# Designing a minibinder for an OB domain-containing protein

The target is an OB domain-containing protein from Candidatus Pelagibacterales.

Target sequence: MNKYRTHNCSELTIKNIGKQTILSGWVHKKRDHGNLLFIDLRDHYGITQCIIDNKNEHFSALEKIKLETVIRIEGEVVARTSETINKEHATGSIEVAIKNFNVLGSTKNFLYQCLAIKNIQKK

Starting binder: QSEEEEKFDLALMFIRAHFRKNGVSEKDVEIVRSFLQEEKKEAEQNGDEELLQIVEKFMERFEELVKRLQ

The predicted pose of the binder on its target:
Amino acid sequence: MNKYRTHNCSELTIKNIGKQTILSGWVHKKRDHGNLLFIDLRDHYGITQCIIDNKNEHFSALEKIKLETVIRIEGEVVARTSETINKEHATGSIEVAIKNFNVLGSTKNFLYQCLAIKNIQKK
Amino acid sequence: QSEEEEKFDLALMFIRAHFRKNGVSEKDVEIVRSFLQEEKKEAEQNGDEELLQIVEKFMERFEELVKRLQ
Repeated sequence: MNKYRTHNCSELTIKNIGKQTILSGWVHKKRDHGNLLFIDLRDHYGITQCIIDNKNEHFSALEKIKLETVIRIEGEVVARTSETINKEHATGSIEVAIKNFNVLGSTKNFLYQCLAIKNIQKK
Repeated sequence: QSEEEEKFDLALMFIRAHFRKNGVSEKDVEIVRSFLQEEKKEAEQNGDEELLQIVEKFMERFEELVKRLQ
């Protein structure tokens, strides 16, 4: 399994329902409904809605996360309800039920991040 | 999508996050440009056509990102 993602944010469809996925992107939008938090995760390819309820241990951390933070999400692809389908997005028939997340990308050492990517590519 | 291409995609996310937090500075832009020119030169010297195409695509995407965020 890929360390950073298994899918990009544009490619999940109803064919993926029931499967696990890893997505990476930035927090484009958040919608907090008390017991549920909806996150639009965005990458260079598109947008995937991710959802987490308040029974998940990561709920409060995600509630506090700032927009534009680059994160990695692990979760299960699930169907949206008919009332929540978003025809404006390629992924609008599904969402990802978040199991785990972590923050990616430090801006502390910009050059080091570039060099670290180069070192991973050595053959 | 190759492993190298994916890593460059993720690098672009980190670069975007840096510019969103700190602004688009000319110094940081030149750091990325210099890094990419070195990657291009190495790919050309090694005859690595796949990596060369990936680096050139990344260079284009980086310049578009800089324009969009300025």

All structures and binding outcomes here are computational predictions, and none has been measured.

## Helix 2 and the target-facing side of helix 1

Q: The starting binder is our baseline. Its Ala17 grazes target Val70 and Thr107, and its Phe35 rests against target Cys114 and Lys118. What does Ala17→Val/Phe35→Leu do?

A: Predicted binding is reduced, and no reliable pose emerges. Valine may crowd helix 1, or leucine may cover less surface, but the swaps cannot be separated.

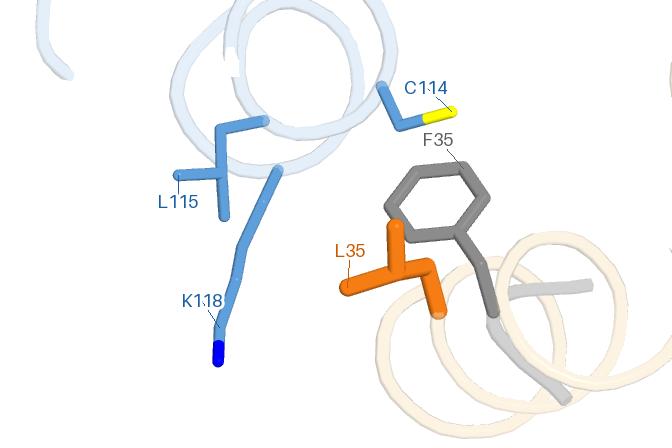
Phe35→Leu near target Cys114, Leu115 and Lys118, with the old side chain gray, the new one orange and target residues blue. Throughout, dashed lines are the polar contacts of just the one model drawn; the text goes by what most predictions agree on, which may be fewer bonds.

Q: What about Phe35→Tyr/Glu42→Asp in helix 2, where only Phe35 has lasting target contacts?

A: Predicted binding is essentially unchanged, so the baseline stays. Neither new residue holds a contact, and binder Glu39 leaves target Lys118, suggesting these contacts are dispensable here.

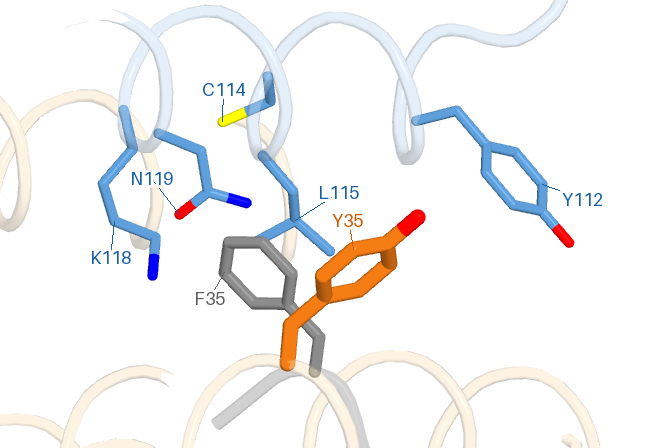
Phe35→Tyr near target Cys114, Leu115 and Lys118.

Q: Binder Asp9, in helix 1, forms a salt bridge with target Arg5 and hydrogen bonds with His44 and Tyr45. How does Asp9→Glu fare?

A: The calculation disfavors it and finds no dependable pose. The charge is conserved, so the extra methylene probably pushes the carboxylate out of register.

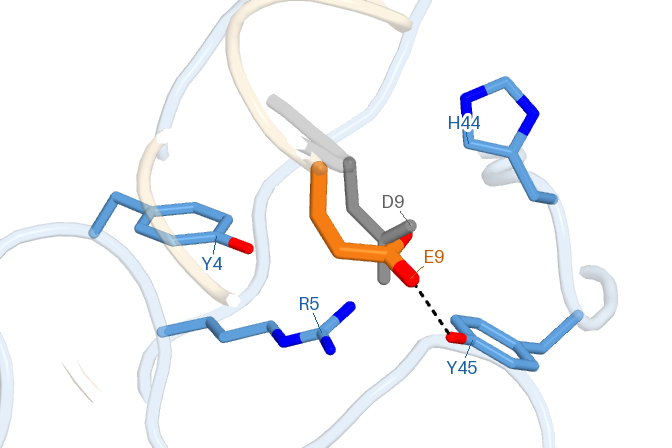
Asp9→Glu beside target Tyr4, Arg5, His44 and Tyr45.

Q: Binder Leu12 leans on target His44. What follows from Leu12→Pro?

A: The design is a poorer predicted binder, with no trustworthy placement. Proline lacks a backbone NH and likely disrupts helix 1.

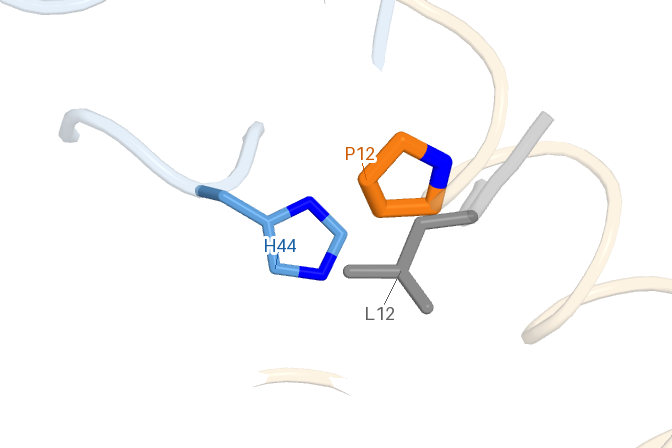
Leu12→Pro beside target His44.

Q: Next to the lightly engaged Ala17, binder His18 contacts target Thr107 and Phe110. What happens with Ala17→Asn/His18→Asn?

A: Binding is predicted to weaken, and the pose is uncertain. Asparagine is polar and a poor helix former, so either swap could be responsible.

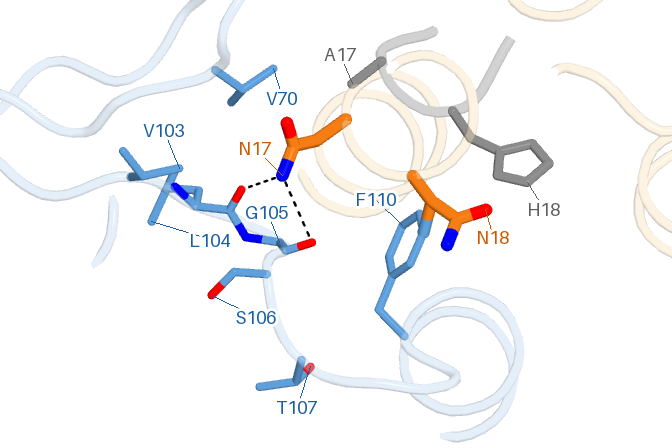
Ala17→Asn/His18→Asn near target Val70, Thr107 and Phe110.

Q: Binder Glu4 brushes target Gln121, while Glu39 in helix 2 lies against target Lys118. What is the effect of Glu4→Ala/Glu39→Tyr?

A: The calculation shows no clear preference, and the baseline stands. Ala4 skims target Ile120. Tyr39 hydrogen-bonds to the backbone of target Ile117 and Lys118 and contacts Gln121. Extra contacts need not improve a prediction.

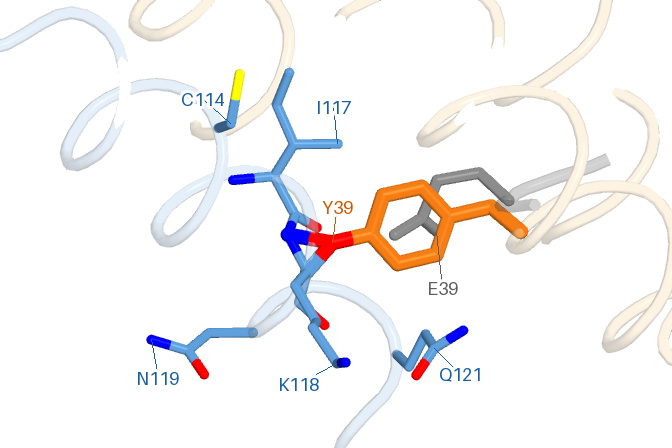
Glu39→Tyr near target Ile117, Lys118 and Gln121.

Q: How does His18→Phe/Phe35→Ile do, changing the binder rings that meet target Phe110 and Cys114, respectively?

A: It is predicted to bind more weakly, without a credible pose. Losing histidine's polar atoms or adding a β-branched residue to helix 2 could each matter.

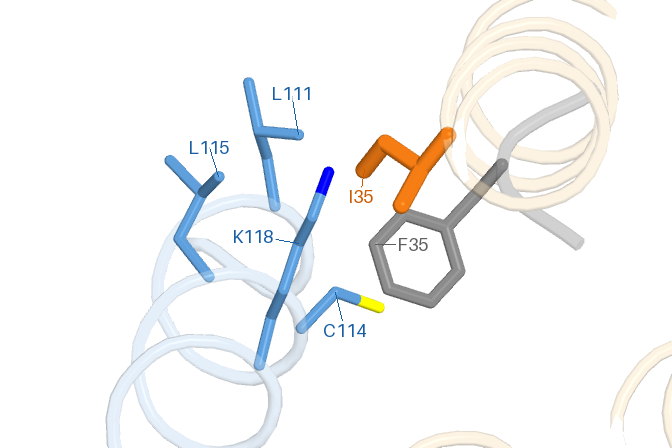
Phe35→Ile near target Leu111, Cys114, Leu115 and Lys118.

Q: Binder Glu6 makes only glancing contact with target Arg5. What does Glu6→Lys bring?

A: Predicted binding is reduced, and no convincing complex forms. A positive charge near that arginine plausibly replaces attraction with repulsion.

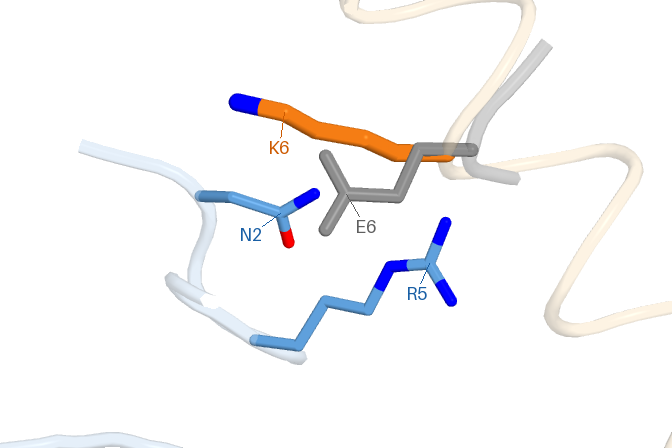
Glu6→Lys near target Asn2 and Arg5.

## The patch around target Val70 and Phe110

Q: Binder Phe14 sits on target Val70, Leu104 and Gly105, and Lys21 just reaches target Thr107. What comes of Phe14→Leu/Lys21→Arg?

A: Predicted binding is greatly improved, and this design becomes the baseline. Leu14 keeps all three partners, while Arg21 has no persistent contact. Binder Asp9, Met13 and Asp28 gain packing against target His44, Asp43 and Phe110, respectively. The smaller leucine may seat the helix better, though neither swap is tested alone.

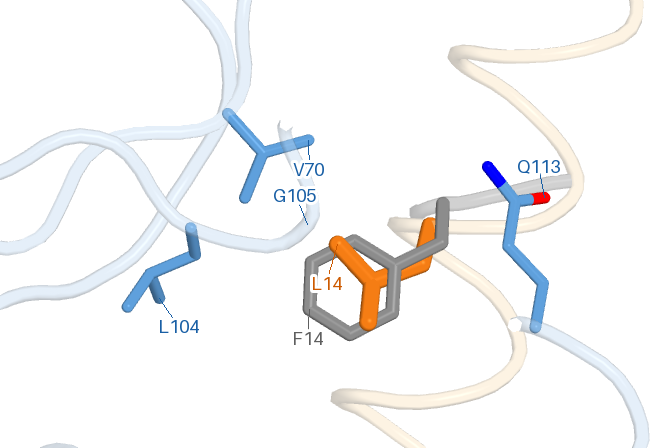
Phe14→Leu among target Val70, Leu104, Gly105 and Gln113.

Q: Binder His18 still lies against target Phe110. How does His18→Tyr compare?

A: It is a poorer predicted binder than the baseline. Tyr18 keeps that contact, but the pose shifts, and binder Lys7, Ala11 and Met13 lose contacts with target Ile120, Ile117 and Asp43. Histidine's particular size and polarity may suit this spot.

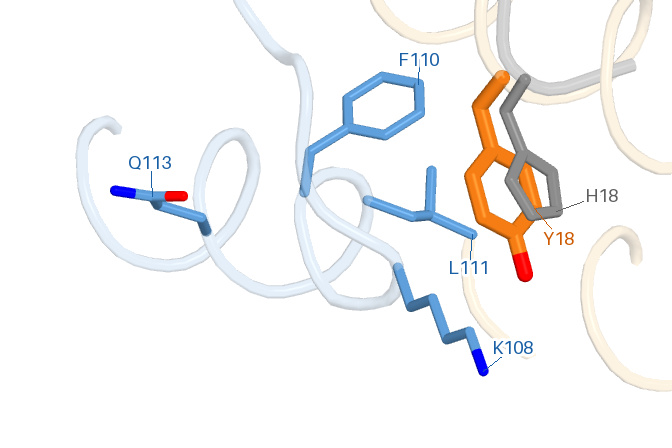
His18→Tyr near target Lys108, Phe110, Leu111 and Gln113.

## Around target Ile117 and Gln121

Q: Binder Phe58, in helix 3, has no regular partner on the target. What does Phe58→Glu do?

A: The calculation strongly favors it, so it joins Leu14 and Arg21 in the baseline. Glu58 hydrogen-bonds to target Gln121, and binder Asp9 and Ile31 gain packing on target Arg5 and Phe110, although Ala11 eases off target Ile117. A carboxylate likely suits the glutamine's amide better than a nonpolar ring does.

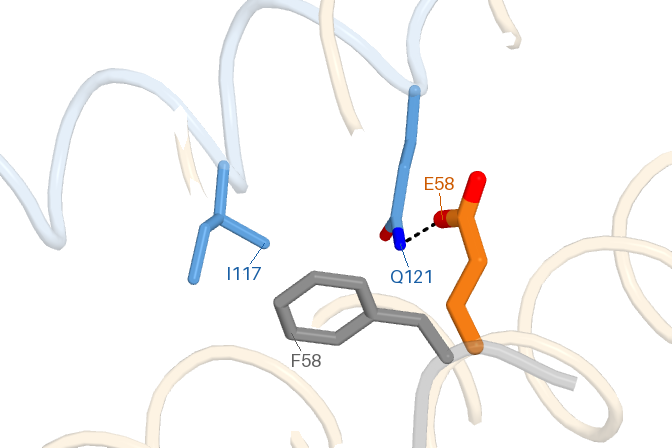
Phe58→Glu near target Ile117 and Gln121.

Q: Binder Ala11 now only skims target Ile117 and Ile120. What is the result of Ala11→Met?

A: The design is predicted to bind much more weakly. Met11 reaches target Leu115 and the pose moves, separating binder Leu14 from target Gln113 and binder Asp28 from target Phe110. The long side chain probably cannot fit the original arrangement.

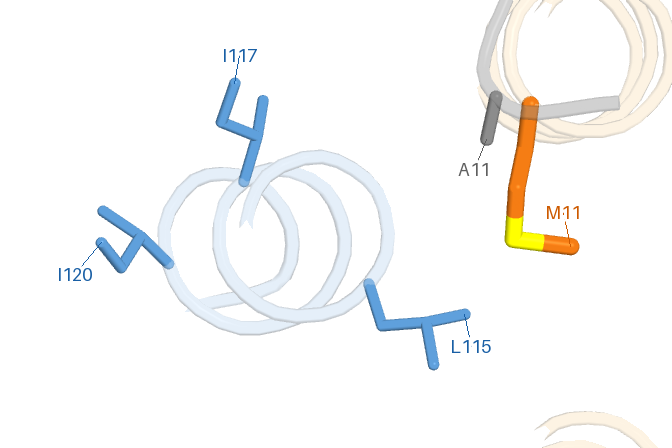
Ala11→Met near target Leu115, Ile117 and Ile120.

Q: Binder Ile15, one turn from Ala11, touches target Phe110 and Ile117. What about Ala11→Met/Ile15→Leu?

A: Predicted binding is reduced relative to the baseline. In a shifted pose, Met11 meets target Lys118 and Leu15 meets target Cys114, while binder Leu12 and Phe35 lose target His44 and Cys114. The drop is smaller than with Met11 alone, so leucine may partly accommodate the bulk.

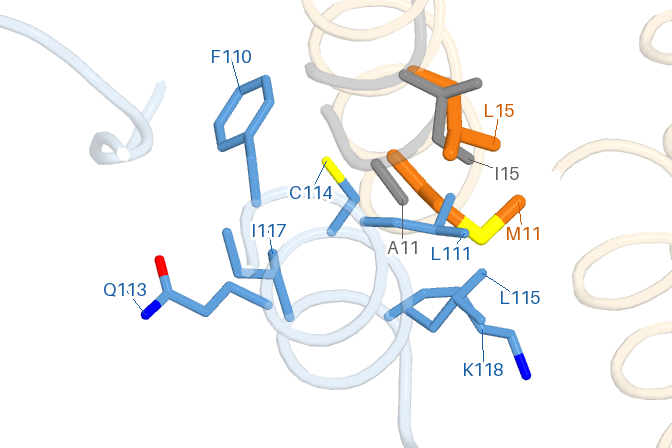
Ala11→Met/Ile15→Leu near target Phe110, Cys114, Ile117 and Lys118.

Q: Binder Val55 grazes target Gln121, the hydrogen-bond partner of Glu58. How does Val55→Ile/Glu58→Phe fare?

A: It is a far poorer predicted binder. Ile55 still just brushes Gln121, while Phe58 loses the hydrogen bond and hardly reaches target Ile117. Given the earlier single swap at 58, losing glutamate is the likely cause.

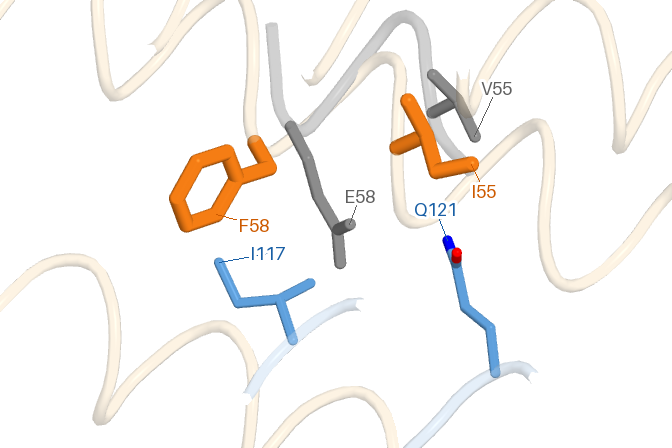
Val55→Ile/Glu58→Phe near target Ile117 and Gln121.

## Helix 1 and the edges of the interface

Q: Binder Ala17 lightly touches target Glu68 and Val70. What happens with Ala17→Pro?

A: Predicted binding falls sharply, leaving no reliable pose. Proline probably distorts the main binding helix. Like valine and asparagine, it favors a helix less than alanine does.

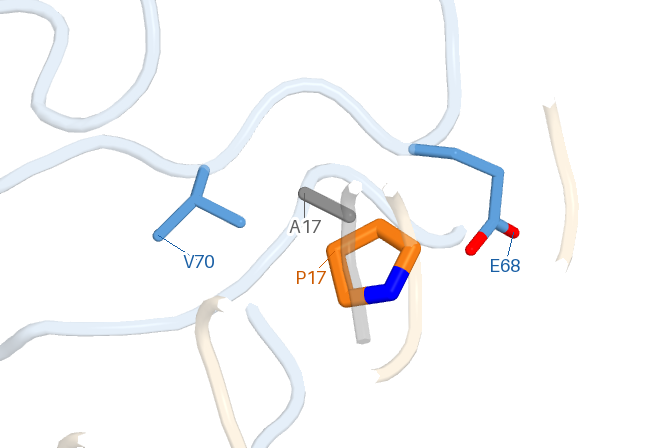
Ala17→Pro near target Glu68 and Val70.

Q: Binder Leu12 rests on target His44. What does Leu12→Phe change?

A: The swap is predicted to weaken binding considerably. Phe12 still touches His44, and binder Arg61 gains a hydrogen bond to it. However, binder Asp9 loses its backbone hydrogen bond with His44, and binder Met13 loses contact with it too. The ring may disturb how its neighbors meet this histidine.

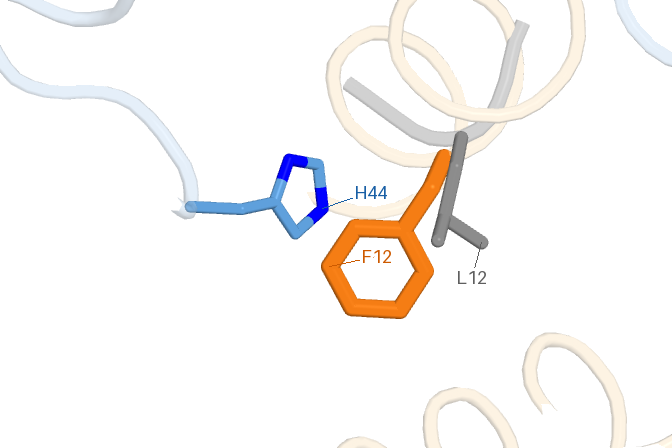
Leu12→Phe beside target His44.

Q: Binder His18 contacts target Phe110, and binder Glu39 now contacts target Gln121. What follows from His18→Ala/Glu39→Asn?

A: The calculation strongly disfavors the pair and yields no dependable pose. Alanine removes the ring that meets Phe110, a plausible cause, but Asn39 may contribute.

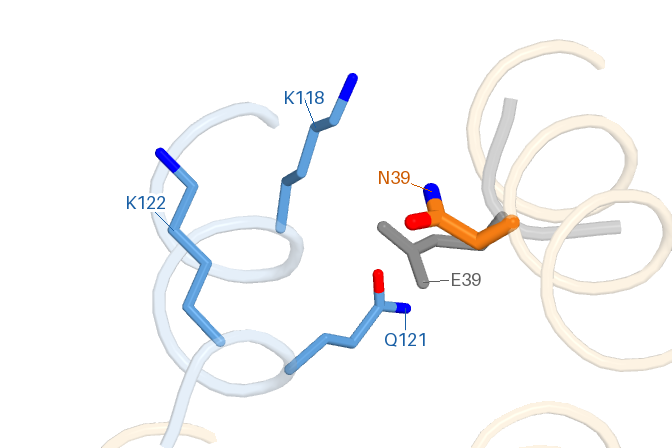
Glu39→Asn near target Lys118, Gln121 and Lys122.

Q: Binder Arg20 packs against target Glu68 and forms a salt bridge with it. What does Arg20→Ala do?

A: Predicted binding is reduced. Ala20 still touches Glu68 but cannot pair with its charge. A new hydrogen bond from binder Arg21 to target Thr69 apparently does not compensate.

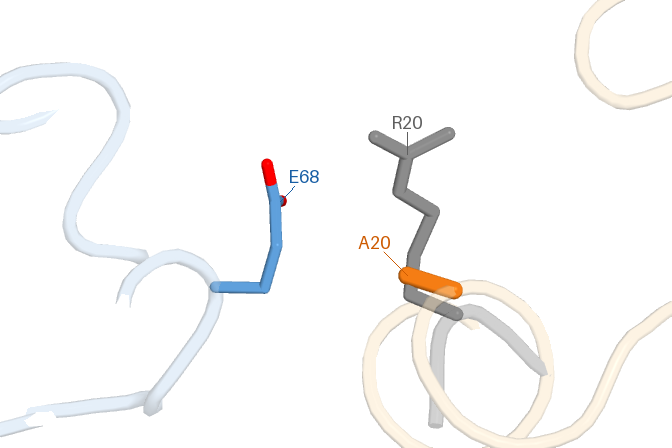
Arg20→Ala beside target Glu68.

## What this target wants from a binder

The best design carries Phe14→Leu/Lys21→Arg/Phe58→Glu. It is predicted to bind far more tightly than the starting binder, with a confidently modelled interface.

Final binder: QSEEEEKFDLALMLIRAHFRRNGVSEKDVEIVRSFLQEEKKEAEQNGDEELLQIVEKEMERFEELVKRLQ

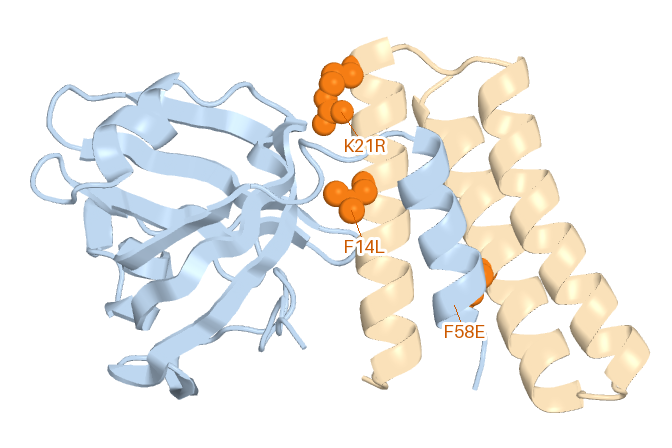
The final complex, with the target pale blue, the binder pale orange and side chains that differ from the start as orange spheres.

The predictions favor an unbroken helix 1 carrying most of the interface. At one end, the short carboxylate of binder Asp9 meets target Arg5, His44 and Tyr45, with an acidic residue preferred to lysine at binder position 6. At the other, binder Arg16 and Arg20 pair with target Glu68.

Between them, the modelled interface uses nonpolar binder side chains: Leu12 on target His44, Met13 across target Trp26 and Val70, Leu14 (favored together with Arg21) on target Val70 and Leu104, and Ile15 on target Phe110 and Ile117. Binder His18 and helix 2 further surround target Phe110. From helix 3, the calculation favors glutamate at 58, hydrogen-bonded to target Gln121.

The predictions argue for keeping alanine at binder positions 11 and 17 and histidine at 18. They disfavor proline in helix 1, a longer acid at 9, phenylalanine at 12 or 58, and loss of the positive charge at 20.